Designing a minibinder against an Orange domain-containing protein

Our target is an Orange domain-containing protein from Ligilactobacillus hayakitensis, or possibly one domain of it: MEGIRLNDEKYDKMVKRILENLQPYFKLQKINTIYSIQVVDNPYQKKYNFFFVIAKKKQRTRSIPIGILHDYRMEALEELCHQLKQKVDFTLRFENFEAQTWDDGRKIYDI

We start from this 79-residue minibinder: SLEELLKQLVEIAKKKFKEGVSKAMSKVKDKDGKEFVVYYLPDEETGDGYIFVFLLDDKIIKVYVDKNGNYEVEVYDNN

The two are predicted to dock like this:
């Protein structure tokens, strides 16, 4: 008994929020800087935490919280990350997922 | 108070740094038994320290600790 269209609108707004939150920290033409989005499985609080990670040579790594997915289901996470990846070229790195898989059994790799 | 909370988290982070970090995330307790969820992020670019990300209900508190005992604290209001 699930809604058929509510998730699409929900994730569109969340993607926009994540992009807005990371925007002040992203520089398009930055030498020696690697950007990524770190997606962390938080089983203690039953949510996924999103961080914008900035790795610049000879500087400490920065991690900026940019969003939280409270819908703690792998299907929800996969849909959000898919939509997010359509908007960014950054690697999405998955942390603390251990031996978990997507709902169809595929292994969780960085994308 | 926020000041007292930050002092507690800095002490937890310093203790955990000395013990060594082997997990991406864990629960830690203060001396009163209050639990905190912490996510660990190593500073791979310098190798000097760790970022301890405390995930509270209403805020995210980041404590950077390095091998020289220096620390920095950042507070983000959650959602």
């Amino acid at each position: 008994m699930e809604g058929i269209r509510l998730n699409d609108e929900k994730y569109d707004k969340m993607v926009k929020r994540i992009l807005e939150n990371l925007q002040p920290y992203f520089k398009l033409q930055k030498i020696n800087t690697i950007y990524s989005i770190q997606v962390v499985d938080n089983p203690y609080q039953k949510k996924y935490n999103f961080f914008f990670v900035i790795a610049k040579k000879k500087q400490r790594t920065r991690s900026i919280p940019i969003g939280i997915l409270h819908d703690y289901r792998m299907e929800a996470l996969e849909e959000l990350c898919h939509q997010l990846k359509q908007k960014v070229d950054f690697t999405l790195r998955f942390e603390n997922f251990e031996a978990q898989t997507w709902d169809d059994g595929r292994k969780i790799y960085d994308i | 108070s926020l000041e007292e909370l930050l002092k507690q988290l800095v002490e937890i982070a310093k203790k955990k740094f000395k013990e060594g970090v082997s997990k991406a995330m864990s629960k830690v307790k203060d001396k009163d038994g209050k639990e905190f969820v912490v996510y660990y992020l190593p500073d791979e670019e310098t190798g000097d320290g760790y970022i301890f990300v405390f995930l509270l209900d209403d805020k995210i508190i980041k404590v950077y600790v390095d091998k020289n005992g220096n620390y920095e604290v950042e507070v983000y209001d959650n959602n």

The site to watch lies on the target's strands and nearby loops. It offers nonpolar side chains, including Val40, Phe51, Ile64 and Pro65, among polar ones such as Gln38, Thr61 and Ser63. Arg60 and Arg62 bring positive charge, and Glu95 negative. All the structures and binding changes we discuss are computed, and none is measured in a laboratory.

We begin with V53A in the binder's third strand and L56Y in a loop, a pair predicted to be deleterious. Neither this design nor the starting one takes up a reliable position on the target, so contacts cannot tell us why. We keep the starting sequence.

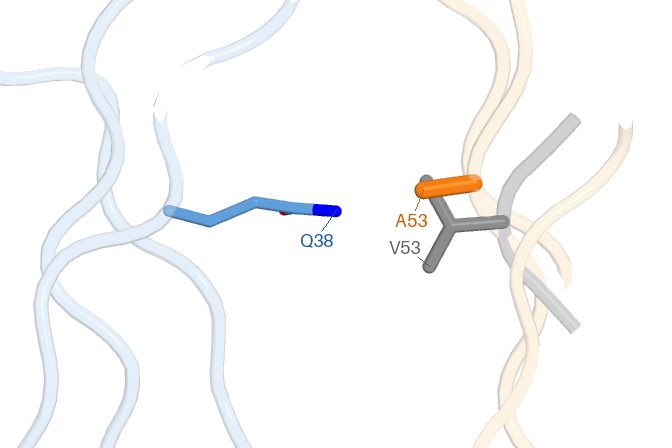
V53A near target Gln38, with the old binder laid onto the new pose, the old side chain gray, the new one orange and the target blue. Here and below, any dashes link polar atoms that lie close in one sampled model; the description keeps to bonds found in a majority of the models.

Next comes K62I, in the fourth strand, which is predicted to boost binding greatly. The binder now has a defined pose, with Ile62 just grazing target Ser63 and Pro65. With so little direct contact, the gain may come from removing a positive charge near the target's arginines, or from isoleucine's preference for strands. This becomes the best design so far.

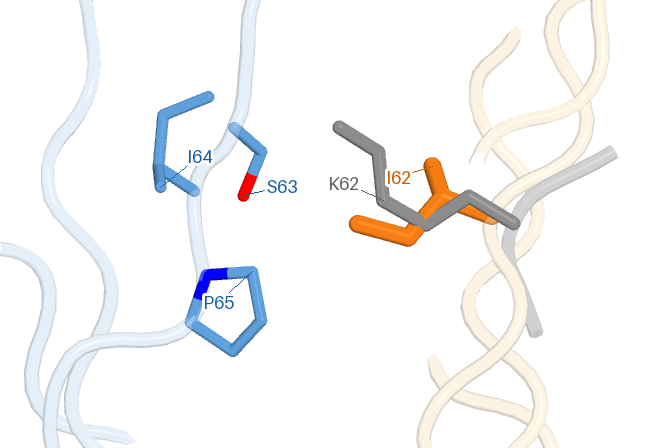
K62I beside target Ser63, Ile64 and Pro65.

On that background, the loop mutation L56A comes out behind in the prediction. Leu56 has no lasting contact with the target, and alanine only brushes its Gln45 and Lys47. Elsewhere the contacts shuffle, and binder Tyr39 loses its hydrogen bond and packing with target Gln38. The leucine may matter indirectly, and it stays.

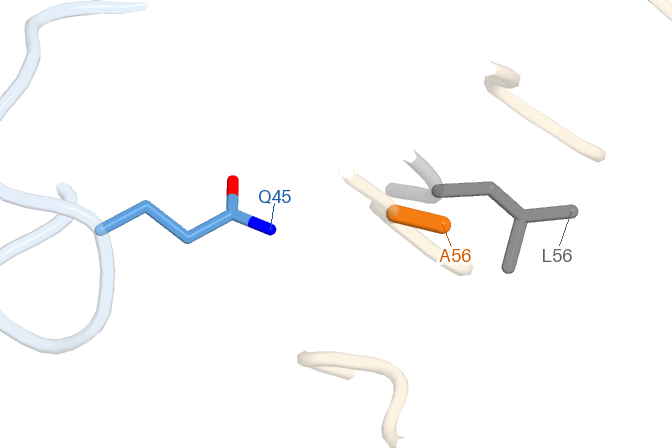
L56A beside target Gln45.

Combining V37L in the second strand with D43N in a loop is expected to reduce affinity sharply. Leu37 lies against target Tyr44 and Gln45, as valine does. Asn43 keeps the aspartate's hydrogen bonds to target Thr61 but loses the packing there, and binder contacts with target Asn49 and Ile64 disappear. Losing a negative charge beside target Arg60 could be costly, as could extra bulk at position 37. We cannot separate the two, and keep neither.

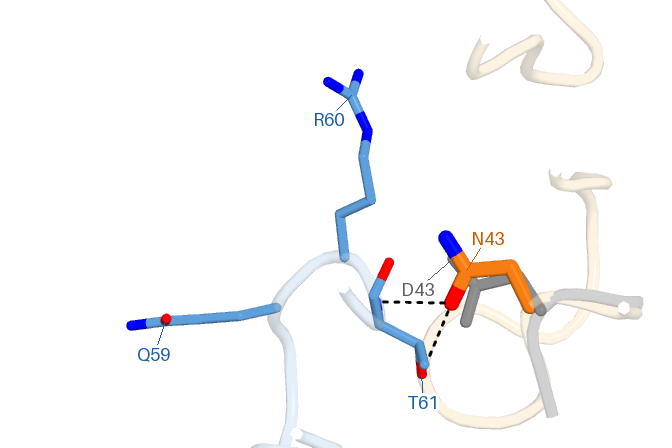
D43N with target Gln59, Arg60 and Thr61.

Now take S22V in a loop and L41E in the second strand, which together are predicted to stabilize the complex. Position 22 makes no persistent contact before or after. Where Leu41 only skims target Gln38 and Ser63, glutamate hydrogen-bonds to Gln38, despite sitting near the like charge of target Glu95. Binder Lys23 also gains a salt bridge to Glu95. The new hydrogen bond is a plausible contributor, though neither mutation is tested alone. Both join the best design so far.

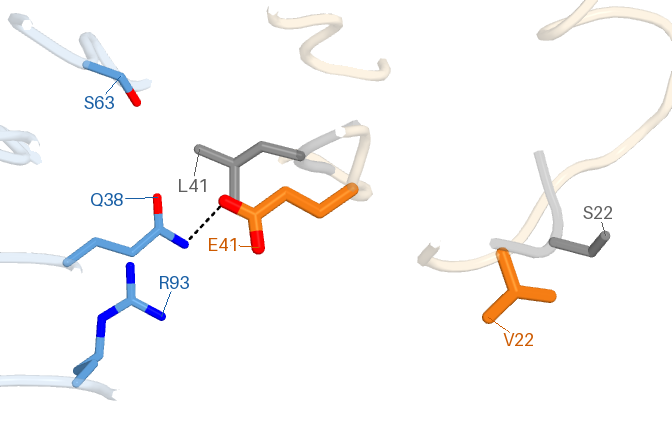
L41E and S22V with target Gln38, Ser63 and Arg93.

The design carrying K23T and E41D is predicted to diminish binding. In the binder's loop, threonine gives up the salt bridge to target Glu95, while the shorter Asp41 still bonds to target Gln38 and still lies near Glu95. Perhaps the two acids are harder to accommodate without the lysine, but either mutation could be responsible. Both are dropped.

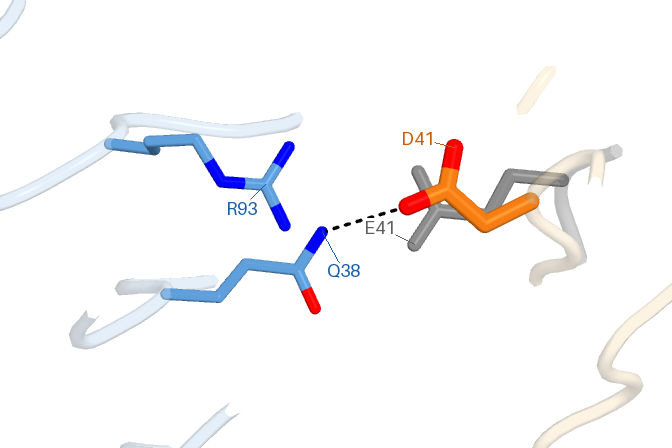
E41D with target Gln38 and Arg93.

Y39N and I51A, in the second and third strands, are predicted to destabilize the complex. Tyr39 hydrogen-bonds to target Gln38 and rests against Val40 and Glu95, all of which asparagine hardly reaches. Alanine loses Ile51's contact with target Thr61. Both smaller side chains probably leave surface uncovered, and we retain the larger ones.

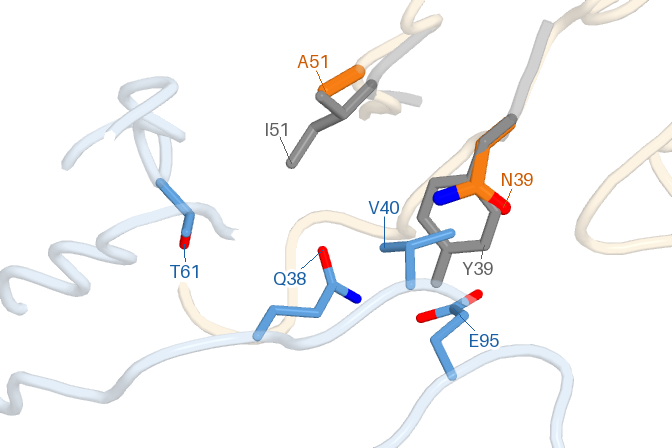
Y39N and I51A with target Gln38, Val40, Thr61 and Glu95.

Moving to the binder's helix, F17A is expected to enhance affinity. Neither side chain has a steady contact with the target, so the effect is presumably indirect, perhaps a change in how the binder settles. Binder Glu45 gains a backbone hydrogen bond with target Lys58, while binder Ile62 and Tyr64 gain packing against target Pro65 and Arg62, respectively. Binder Glu74 and Tyr76 lose contacts in exchange. We carry F17A forward.

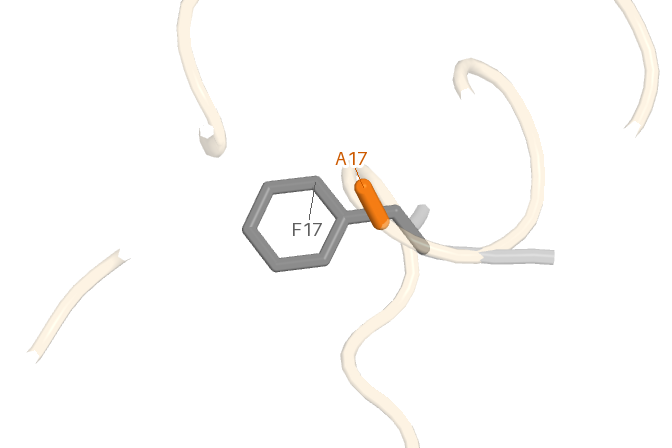
F17A, with no target residue close enough to draw.

The loop mutation E45I is predicted to be deleterious. Glutamate lies along target Ala55 and Lys56 and makes that backbone bond with Lys58, whereas isoleucine keeps only Ala55. A branched, nonpolar residue may fit this lysine-rich stretch poorly, and Glu45 remains.

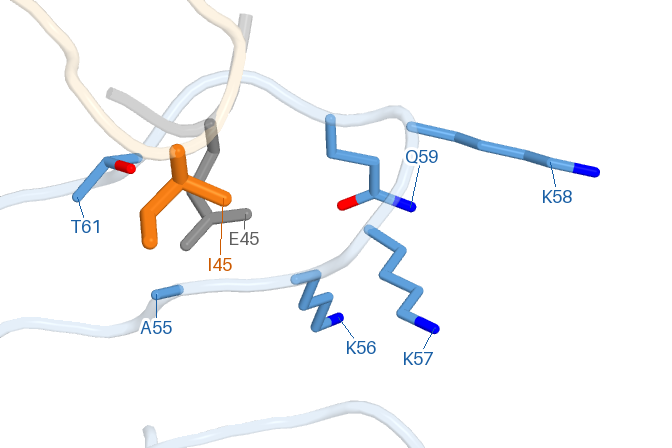
E45I with target Ala55 through Gln59, and Thr61.

Back in the fourth strand, I62Q is expected to reduce affinity. Glutamine trades packing against target Ser63 and Pro65 for a hydrogen bond to the Ser63 backbone. Binder Tyr64 meanwhile loses its own bond to that backbone and its contact with target Arg62. Gains elsewhere apparently fail to compensate, so we keep isoleucine.

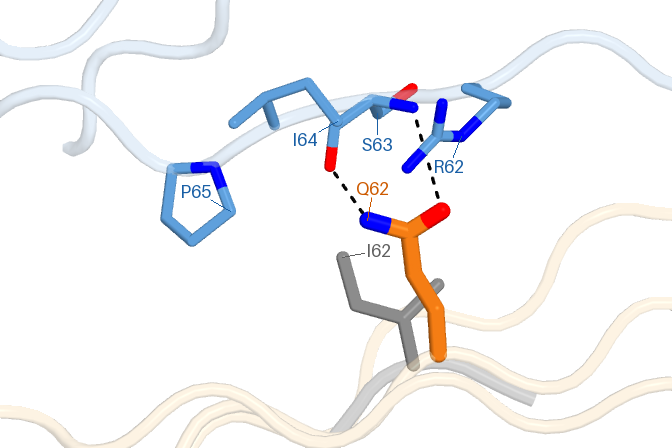
I62Q with target Arg62, Ser63, Ile64 and Pro65.

Changing both positions, with E45Q and I62N, is predicted to be neutral. Gln45 preserves the glutamate's contacts, suggesting that shape matters more there than negative charge. Asn62 makes the same trade as glutamine, but this time binder Tyr64 holds on, which may explain the difference. Position 62 can therefore be polar, at least in this pairing. The best design so far is unchanged.

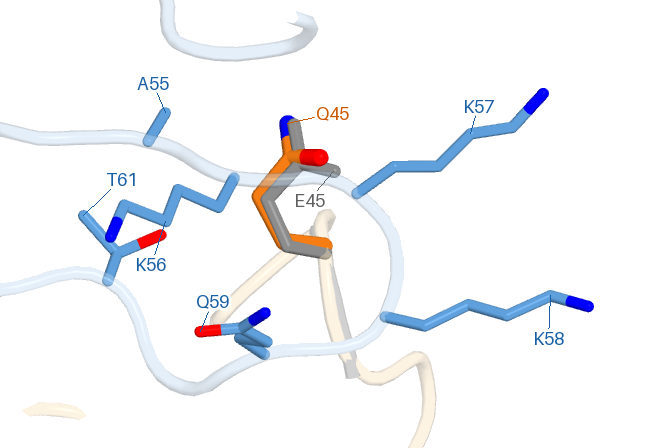
E45Q with target Ala55 through Gln59, and Thr61.

E72K reverses a charge in the fifth strand, and predicted binding stays about the same. A salt bridge to target Arg60 gives way to a lysine lying against that arginine, despite their like charges. The bridge may be worth little, as is common for exposed ion pairs, or packing may offset its loss. We stay with glutamate.

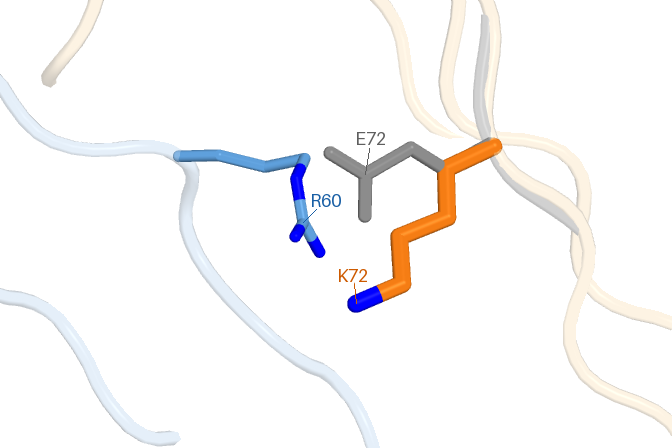
E72K beside target Arg60.

In the same strand, Y76F comes out level in the prediction. Phenylalanine keeps the ring's contact with target Pro65 and adds Ile64, while binder Ile62 slips off Pro65. The hydroxyl seems dispensable, but the mutation is not adopted.

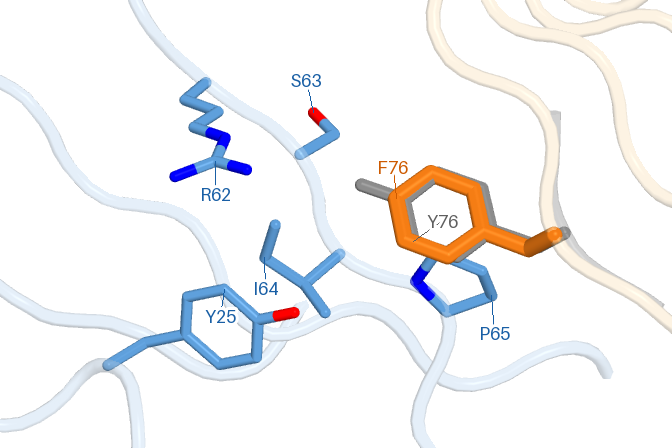
Y76F with target Tyr25 and Arg62 through Pro65.

K23A is expected to leave affinity essentially unchanged, and is not kept. Alanine removes the salt bridge to target Glu95, so that bridge appears to add little. The earlier setback with K23T and E41D now looks more likely to stem from the shorter acid, or from threonine itself.

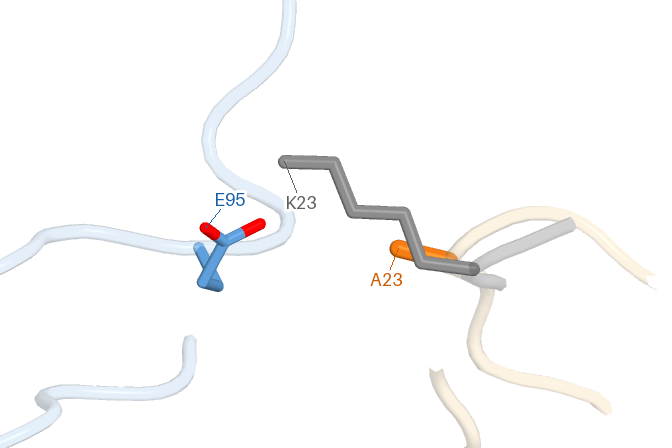
K23A beside target Glu95.

For the loop mutation D57A, the predicted effect is neutral. Aspartate makes only glancing contact with target Gln45 and alanine has no regular partner, so there is probably little to lose. Asp57 stays.

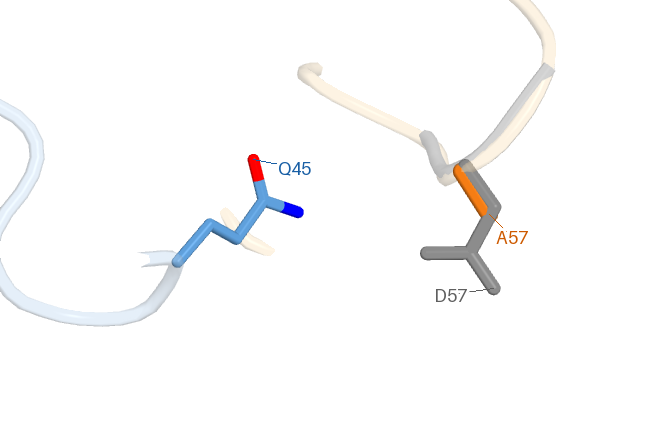
D57A beside target Gln45.

Pairing Y39H with E45R is predicted to destabilize the complex severely. Histidine still meets target Val40 but no longer Glu95. Arginine keeps target Ala55 and bonds to the Lys56 backbone, yet loses the packing against Lys56 and the backbone bond with Lys58. A positive charge among those lysines may be unfavorable, although the smaller ring at position 39 could share the blame. Neither is retained.

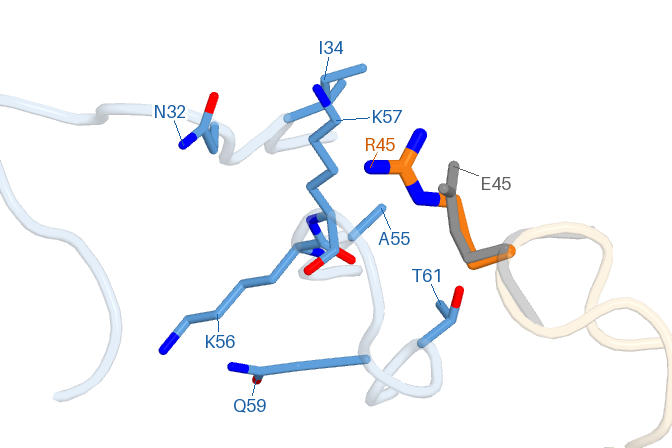
E45R with target residues including Ala55, Lys56, Lys57 and Gln59.

The best design overall carries F17A, S22V, L41E and K62I. It comes out far ahead of the start in the prediction, with a confidently modelled interface, and reads: SLEELLKQLVEIAKKKAKEGVVKAMSKVKDKDGKEFVVYYEPDEETGDGYIFVFLLDDKIIIVYVDKNGNYEVEVYDNN

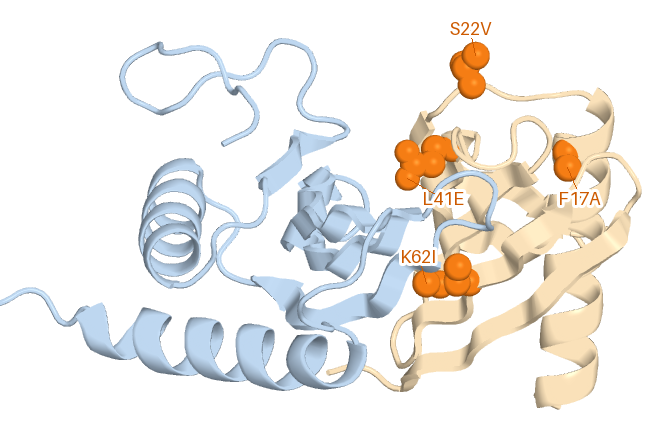
The final complex, with the target pale blue, the binder pale orange and side chains that differ from the start as orange spheres.

So what does this target want? The predictions favor binder strands that present nonpolar and aromatic side chains. Val37 meets target Tyr44, Tyr39 covers target Val40 and Glu95, Ile51 meets target Thr61, and Val53 meets target Phe51. Binder Ile60, Ile62 and an aromatic ring at 76 gather around target Pro65, while Tyr64 lies against the target's arginines and bonds to its Ser63 backbone. The clearest preference is at binder position 62, for an uncharged residue such as isoleucine over lysine.

Around that core, the predictions favor Glu41 reaching target Gln38, Asp43 bonding to target Thr61, and glutamate or glutamine at 45. Away from direct contact, they favor alanine at binder position 17 and leucine at 56, while Val22 is supported only alongside Glu41. The salt bridges from binder positions 23 and 72 look optional. The predictions argue against isoleucine at 45 and glutamine at 62 and, less certainly because the mutations come in pairs, against shrinking 39, 41 or 51, enlarging 37, neutralizing 43 or placing a positive charge at 45.